# Changes to a minibinder for a DUF6438 domain-containing protein

The target is a DUF6438 domain-containing protein from Cytophagia.

Target sequence: MKKASIILMVLFFGCKAAQVNTEDARVVYMKKTPCMGTCPNYDISIFSNGNVVLNAREHVGMEGTFNAKLTDDQFASLMEAFESNDFFSYRDSYKSNKTDLPTTTISFKQDGEEKTIVDYDGAPQSLKDLEQKVDDLLELLDWKPVK

Starting binder sequence: SEEEERLLEELPPEAREAAARFLAERGLSSEEAAAILERLNGEPNEELRRERIERVFRRVFGYPPDEPLPFSPEEQKRALEIVIRLIQQ

Structure prediction before any mutation:
């Protein structure tokens, strides 16, 4: 039946469309590490066309690989957050002698330059807020599983 | 209702304001927030669903990770629903 084929094709195509078009550059990346407790364990990649890929491993209420898409407004808001915080002015790493904290790795690419920050402890609050804005996408976006 | 009032009393002070600020900072309407919550609650795996709801609850109401919650999973969901409705008023 053509209607049943269209529905199946839409579901199948939705899974394929949720698969990221990687021809555009990755502009934001964030990774959170595992720990002994309930630390979120995932990585998220945001591309210049607004496509998003999530690899969810533990403690985020999702497991596996997912795709989503930012609206133009969401993408612009996120880029403005990175720019307004002067992301390239942060240190490359924030460390302490503590041994029980998770690590957040966050990257931003702009104008052909890319910076990666390893945030263990002691980062300014503005960087922590930026990390939180990216983390909030896990609950905000409509995630489609890959497969 | 009396259950709603009791639940609101057990939440941190200014819980409605905290939720409203959370939505405003993210450019979300209360209708969009309700739709997000409904989508999260549609996860068929109970353990994953509880994790998603708990993450949102802690983030909105300011409970640190791993702090024991005096709220059941159903109470967490209900508190989020109530606060979204109150923001619309």
């Amino acid at each position: 039946m053509k209607k049943a084929s269209i529905i199946l094709m839409v579901l199948f195509f939705g899974c394929k469309a949720a698969q990221v078009n990687t021809e555009d550059a990755r502009v934001v990346y964030m990774k959170k590490t595992p720990c002994m407790g309930t630390c979120p364990n995932y990585d998220i990649s945001i591309f210049s066309n607004g496509n998003v890929v999530l690899n969810a491993r533990e403690h985020v209420g999702m497991e596996g690989t997912f795709n989503a898409k930012l609206t133009d407004d969401q993408f612009a808001s996120l880029m403005e957050a990175f720019e307004s915080n002067d992301f390239f002015s942060y240190r490359d790493s924030y460390k302490s002698n503590k041994t029980d904290l998770p690590t957040t790795t966050i990257s931003f690419k702009q104008d052909g330059e890319e910076k990666t920050i390893v945030d263990y402890d002691g980062a300014p609050q503005s960087l922590k807020d930026l990390e939180q804005k990216v983390d909030d996408l896990l609950e905000l976006l409509d995630w489609k599983p890959v497969k | 209702s009396e259950e709603e009032e009791r639940l609101l009393e057990e939440l941190p002070p200014e819980a409605r304001e905290a939720a409203a600020r959370f939505l405003a900072e993210r450019g979300l309407s209360s209708e969009e927030a309700a739709a997000i919550l409904e989508r999260l609650n549609g996860e068929p795996n109970e353990e994953l669903r509880r994790e998603r709801i708990e993450r949102v609850f802690r983030r909105v109401f300011g409970y640190p990770p791993d702090e024991p919650l005096p709220f059941s999973p159903e109470e967490q969901k209900r508190a989020l629903e109530i606060v979204i409705r109150l923001i619309q008023q």

All structures and binding outcomes described here are computed predictions, and none comes from an experiment.

1. The starting binder is the first reference, the design each candidate is compared with. What happens on changing its Glu51 to Gln, in helix 4, where the glutamate hydrogen-bonds to the backbone of target Gly61?

Prediction: The change is expected to help, and this candidate becomes the reference. Gln51 keeps the hydrogen bond and also rests against target His59 and Gly61. A neutral amide of the same length probably suits this loop because it can donate hydrogen bonds as well as accept them.

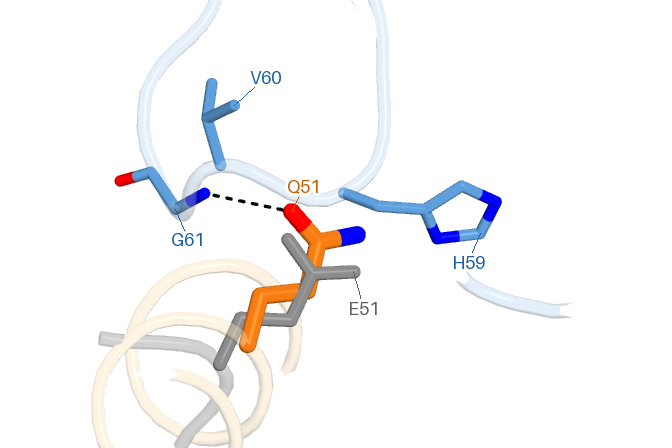
Glu51 to Gln, with the old side chain in gray, the new one in orange, and target His59, Val60 and Gly61 in blue. Dashes in these pictures mark polar contacts in a single prediction; the discussion ignores those that don't recur across predictions.

2. Binder Arg55, in helix 4, lies against target Val60 and Leu138 and forms salt bridges with Asp135 and Glu139. What follows from changing Arg55 to Phe?

Prediction: The modelled interface deteriorates sharply, so Arg55 stays. The candidate cannot be placed reliably on the target. A phenyl ring offers nonpolar surface but cannot pair with the two acids, which is the likely problem.

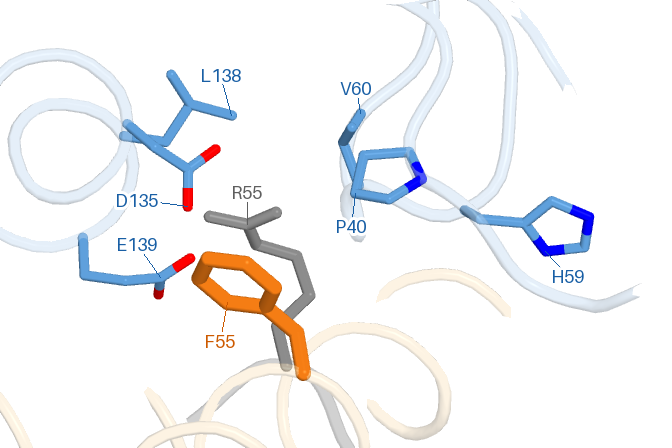
Arg55 to Phe, overlaid on the reference pose, with target Val60, Asp135, Leu138 and Glu139.

3. How does the binder respond to changing Arg58 to His, in helix 4, where the arginine hydrogen-bonds to target Thr38?

Prediction: This is expected to hurt, and the reference stands. His58 only grazes Thr38, probably because it is too short to keep the bond. New contacts between binder Arg39 and target Leu141 do not appear to compensate.

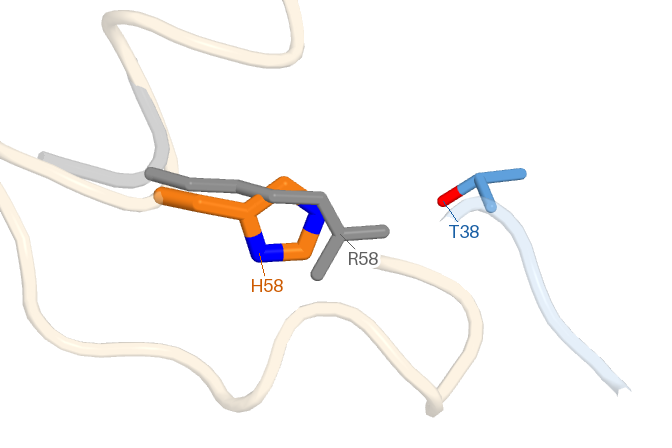
Arg58 to His, with target Thr38.

4. What about changing binder Arg55 to Trp, given the arginine's contacts with target Val60, Leu138, Asp135 and Glu139?

Prediction: The change is expected to hurt badly and is dropped. No dependable bound arrangement emerges. Tryptophan can donate a hydrogen bond, but its bulky, uncharged ring seems a poor substitute for a flexible cation beside two acids.

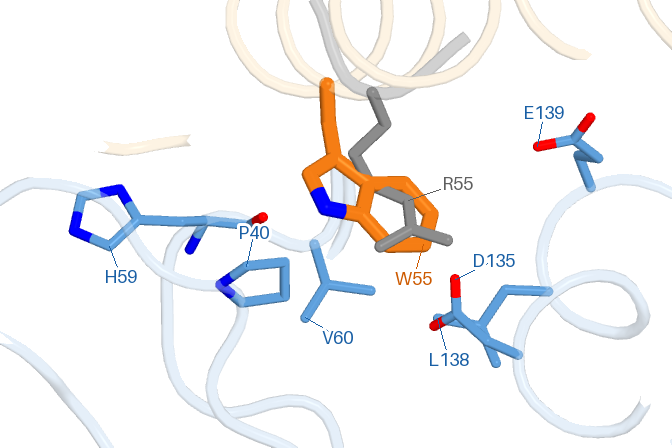
Arg55 to Trp, with target Val60, Asp135, Leu138 and Glu139.

5. Binder Arg52, in helix 4, touches target Gly61 and makes a salt bridge with Glu139. What does changing Arg52 to Val do?

Prediction: The modelled interface deteriorates greatly, and Arg52 is retained. The binder's position becomes uncertain. Valine has neither the reach nor the charge for Glu139, and its branched shape may also suit the helix poorly.

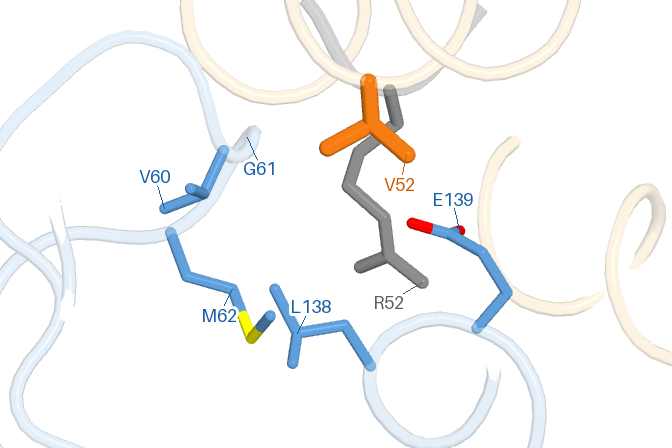
Arg52 to Val, overlaid on the reference pose, with target Gly61, Met62, Leu138 and Glu139.

6. What is the effect of changing Glu54 to Lys in binder helix 4, where the glutamate hydrogen-bonds to target Thr38?

Prediction: It is expected to hurt severely, leaving the reference as it is. No convincing complex is found. Lysine cannot accept a hydrogen bond as glutamate does, and it may add repulsion to a helix already rich in arginine.

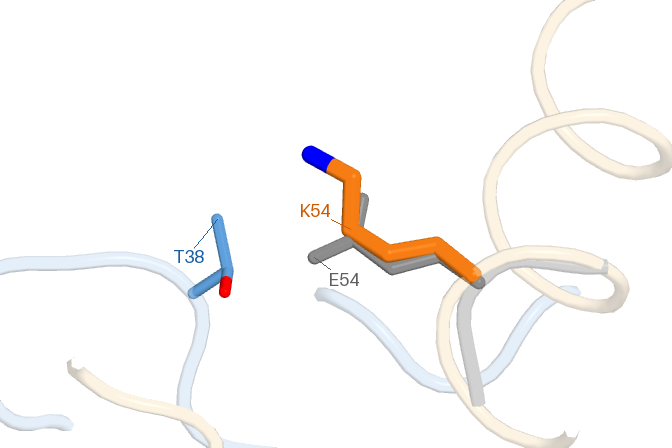
Glu54 to Lys, overlaid on the reference pose, with target Thr38.

7. Binder Arg55 spans target Val60 and Leu138 and the acids Asp135 and Glu139. How does changing Arg55 to His fare?

Prediction: The modelled interface deteriorates steeply, and the candidate is set aside. Its placement is unreliable. Histidine is short and mostly neutral, so this result and those for Phe and Trp suggest a need for a long, positive side chain.

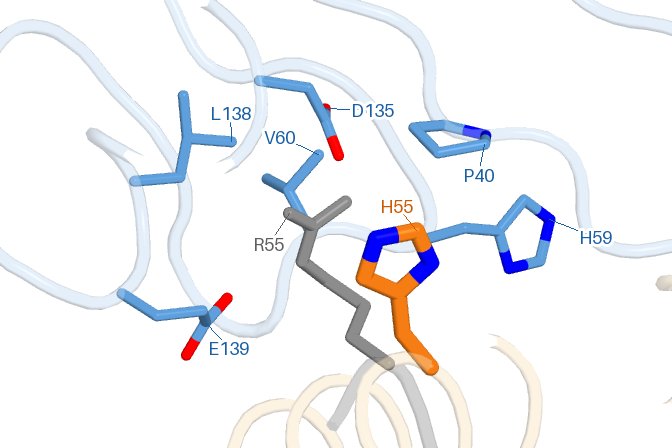
Arg55 to His, overlaid on the reference pose, with target Val60, Asp135, Leu138 and Glu139.

8. Asp66, in a binder loop, makes faint contact with target Cys35, Cys39 and Leu101. What comes of changing Asp66 to Gly?

Prediction: The modelled interface improves, and Gly66 joins Gln51 in the reference. Gly66 lightly brushes target Cys35, Gly37, Thr38 and Cys39, while binder Arg39 gains a hydrogen bond to the backbone of target Leu141. Removing a negative charge from beside this largely nonpolar patch may be the benefit.

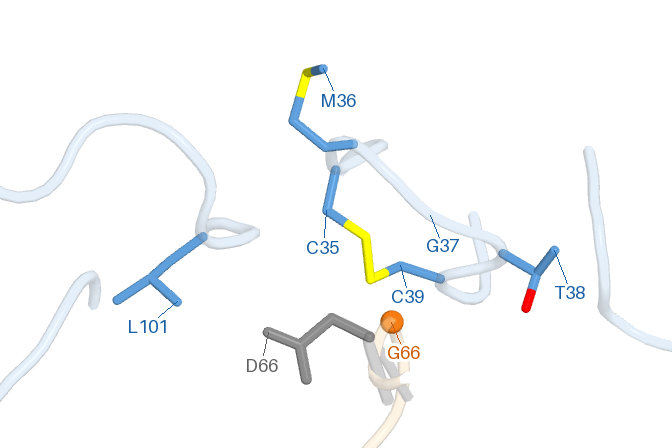
Asp66 to Gly, with target Cys35, Gly37, Thr38, Cys39 and Leu101.

9. Binder loop residue Leu28 skims target Leu140, while binder Gln51 meets target His59 and bonds to the backbone of Val60 and Gly61. What if a candidate changes both Leu28 to Val and Gln51 to Asn?

Prediction: Together they are expected to hurt greatly, and neither is kept. Val28 still skims Leu140, but Asn51 touches Gly61 without the backbone bonds, and binder Arg52 loses its salt bridge to target Glu139. The shorter amide is a plausible cause, though the two changes cannot be separated.

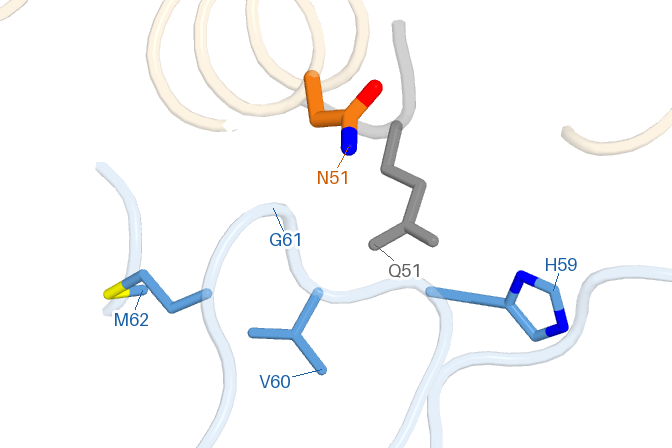
Gln51 to Asn, with target His59, Val60, Gly61 and Met62.

10. In the current reference, binder Arg52 lies along target Met62 and Glu139, forming a salt bridge with the latter. What results from changing Arg52 to Tyr?

Prediction: The modelled interface deteriorates markedly, so the arginine remains. Tyr52 has only marginal contact with target Gly61 and Glu139, and binder Leu48 and Val56 lose their contacts with target Glu63 and Glu139, respectively. As with valine, the missing positive charge probably matters.

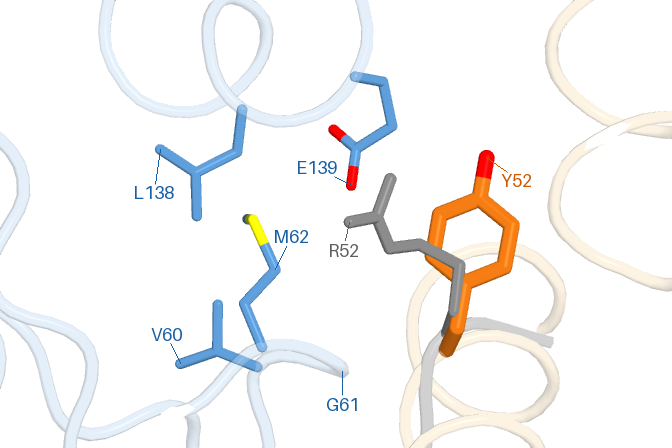
Arg52 to Tyr, with target Gly61, Met62 and Glu139.

11. Arg39, in binder helix 3, hydrogen-bonds to the backbone of target Glu139 and Leu141. How does changing Arg39 to Val affect the design?

Prediction: This change is expected to hurt a great deal and is not adopted. Val39 makes no lasting contact, and the binder shifts, losing contacts with target Leu140, Met62 and Thr38. Arginine probably anchors it by reaching backbone carbonyls at the end of a target helix.

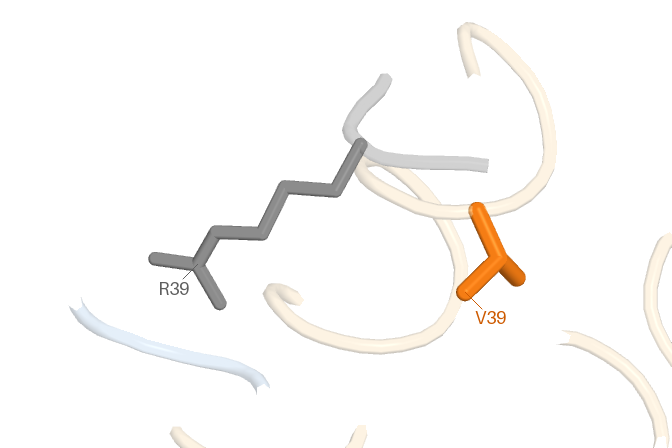
Arg39 to Val, with the earlier binder overlaid on the new pose and no target residue close enough to draw.

12. What happens on changing Glu32 to Asp in binder helix 3, where the glutamate rests against target Leu140?

Prediction: The modelled interface deteriorates sharply, and Glu32 stays. Asp32 has no persistent target contact, and hydrogen bonds from binder Arg39 to target Leu141 and binder Glu54 to target Thr38 disappear. Since the charge is the same, length is the likely issue: a shorter side chain may meet Leu140 less readily.

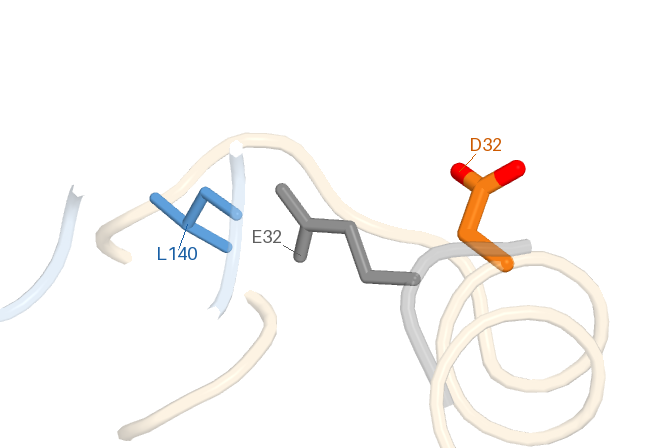
Glu32 to Asp, with target Leu140.

13. Given that binder Arg39 bonds to the backbone of target Glu139 and Leu141, what does changing Arg39 to Ala bring?

Prediction: It is expected to hurt, though less than valine, and the reference holds. Ala39 does not engage the target, and binder Arg52 loses its salt bridge. Binder Glu31 and Ala35 gain contacts with target Leu140 and Glu139, respectively. These contacts, or alanine's better fit in a helix, may soften the loss of the backbone bonds.

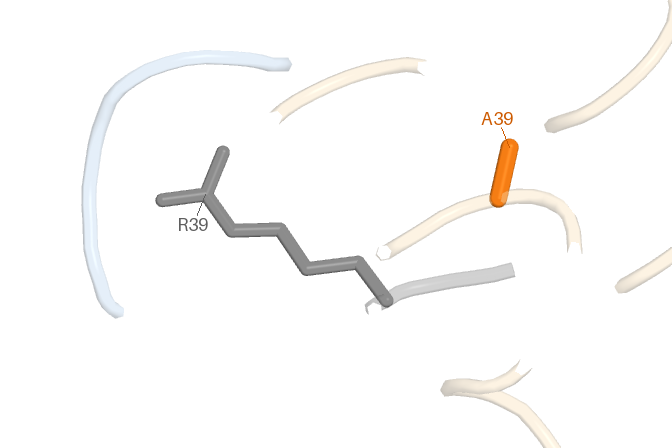
Arg39 to Ala, with the earlier binder overlaid on the new pose and no target residue close enough to draw.

14. Binder Gln51 sits against target His59 and bonds to the backbone of Val60 and Gly61. What follows from changing Gln51 to Arg?

Prediction: The modelled interface deteriorates severely, so Gln51 is kept. Arg51 scarcely meets His59, and the binder moves, giving up contacts with target Glu63 and Thr38. Arginine may be too large for a site that a glutamine amide fits closely.

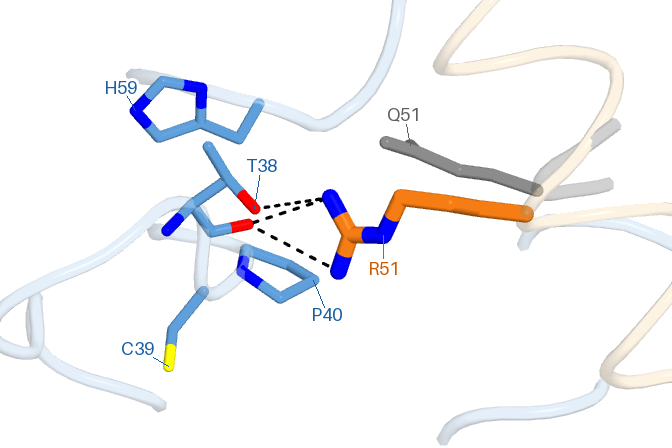
Gln51 to Arg, with the earlier binder overlaid on the new pose, beside target Thr38, Cys39, Pro40 and His59.

15. Arg59, in binder helix 4, touches target Gln132 and forms a salt bridge with Asp136. How does changing Arg59 to Tyr turn out?

Prediction: The change is expected to hurt badly and is discarded. Tyr59 lies against target Asp136, Glu139 and Leu140, but the salt bridge is gone, and binder Arg39, Arg52 and Glu54 each lose a contact. On this acidic surface, ring contact apparently cannot replace charge pairing.

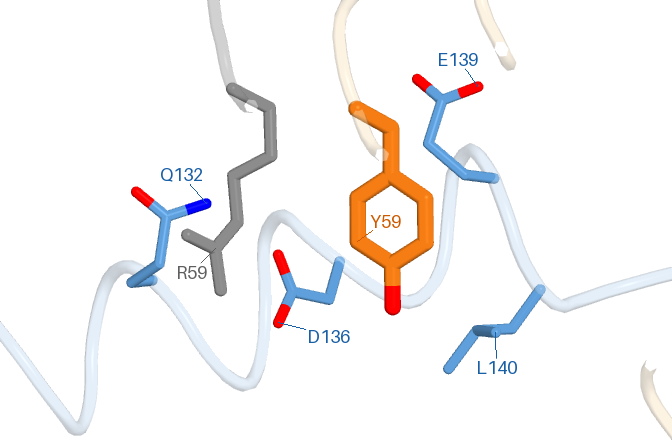
Arg59 to Tyr, with target Gln132, Asp136, Glu139 and Leu140.

16. Binder Glu32 contacts target Leu140, and binder Arg59 engages target Gln132 and Asp136. What if Glu32 to Asp is combined with Arg59 to Gly?

Prediction: The modelled interface deteriorates greatly, and neither change is carried forward. Asp32 does reach Leu140 here, while Gly59 only grazes Gln132. Losing the salt bridge probably contributes, but Asp32 is already very unfavorable alone, so glycine's share is unclear.

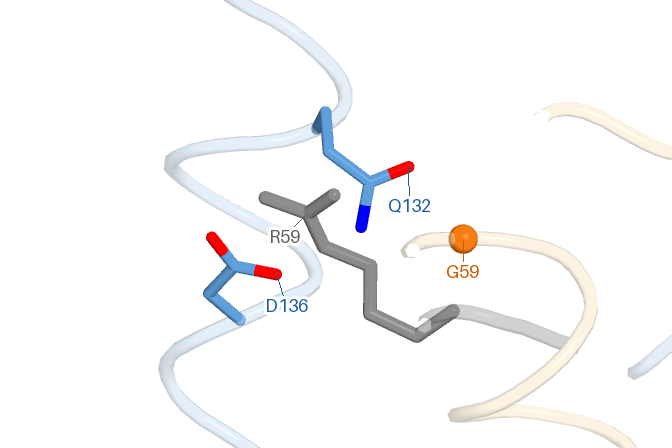
Arg59 to Gly, with target Gln132 and Asp136.

17. Lys77, in binder helix 5, has no consistent contact with the target. What does changing Lys77 to Leu do?

Prediction: It is expected to help, and Leu77 enters the reference. The leucine makes no regular target contact either, so the contacts do not explain the gain. An effect on the binder's own fold is possible.

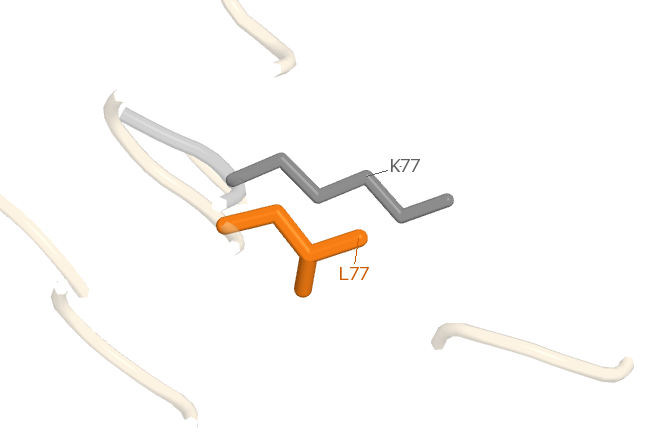
Lys77 to Leu, with no target residue close enough to draw.

18. Binder Arg52 meets target Gly61 and Glu139, and binder Arg55 meets target Val60, Leu138, Asp135 and Glu139. What comes of changing Arg52 to Thr along with Arg55 to Leu?

Prediction: The pair is expected to hurt severely, and both arginines stay. The candidate has no well-defined position on the target. Neither replacement can form a salt bridge, which fits the earlier results at both sites, although their separate effects are unknown.

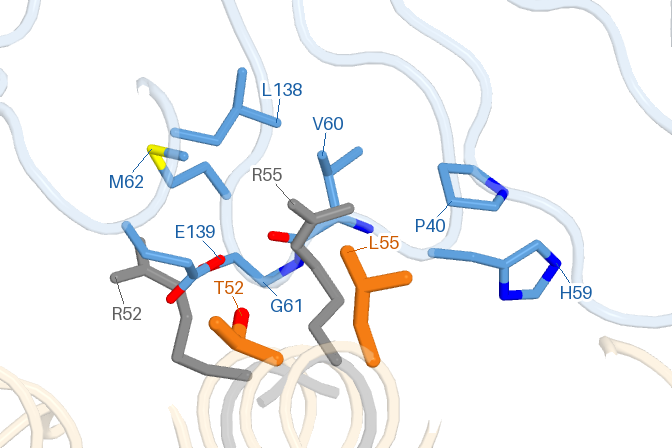
Arg52 to Thr and Arg55 to Leu, overlaid on the reference pose, with target Val60, Gly61, Leu138 and Glu139.

19. In the binder's loops, Leu28 brushes target Leu140, and Gly66 shares a backbone-to-backbone hydrogen bond with target Thr38. What is the effect of changing Leu28 to Tyr and Gly66 to Arg together?

Prediction: The modelled interface improves, and both changes are kept. Tyr28 settles against target Leu140, Arg66 lies against target Cys35 and Cys39, and binder Arg55 adds close contact with target Glu139. The larger side chains probably cover more target surface, but neither can be credited alone.

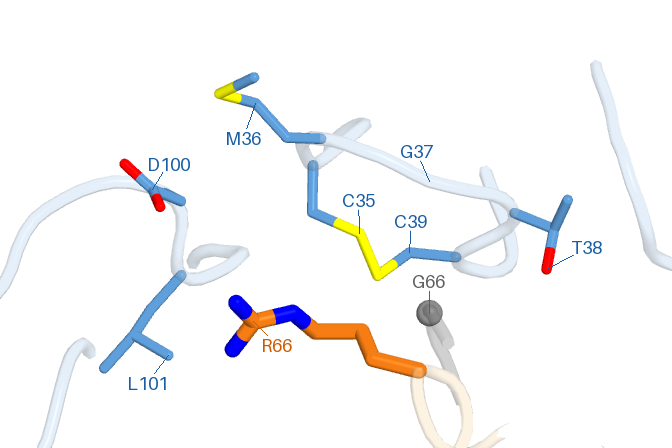
Gly66 to Arg, with target Cys35, Thr38, Cys39, Asp100 and Leu101.

Candidate 19 is the best design overall. Relative to the start it carries Leu28 to Tyr, Glu51 to Gln, Asp66 to Arg (by way of Gly) and Lys77 to Leu. Its interface is modelled with confidence and is predicted to be far better than the starting one.

Final binder sequence: SEEEERLLEELPPEAREAAARFLAERGYSSEEAAAILERLNGEPNEELRRQRIERVFRRVFGYPPREPLPFSPEEQLRALEIVIRLIQQ

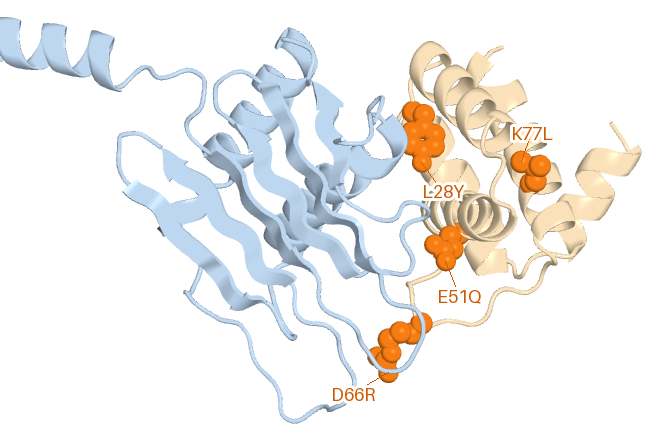
The whole final complex, with the target in pale blue, the binder in pale orange and side chains that differ from the start as orange spheres.

What does this target want from a binder? The predictions favor long, positive side chains along binder helix 4, where Arg52, Arg55 and Arg59 face a target helix bearing Asp135, Asp136 and Glu139. In the final model Arg55 and Arg59 make the salt bridges, while Arg52 bonds to the backbone of target Leu138. They also favor side chains that reach exposed target backbone: binder Gln51 at target Val60 and Gly61, and binder Arg39 at target Glu139 and Leu140.

Around that core, the favored binder sets Tyr28 and Glu32 against target Leu140 and Arg66 against target Cys35 and Cys39, and has Leu77 away from the interface. It keeps Glu54 and Arg58, which bond to target Thr38 in earlier models. The predictions argue against aromatic or short neutral replacements for the interface arginines and, elsewhere on the binder, against Arg and probably Asn at 51, Lys at 54, and Asp at 32 or 66.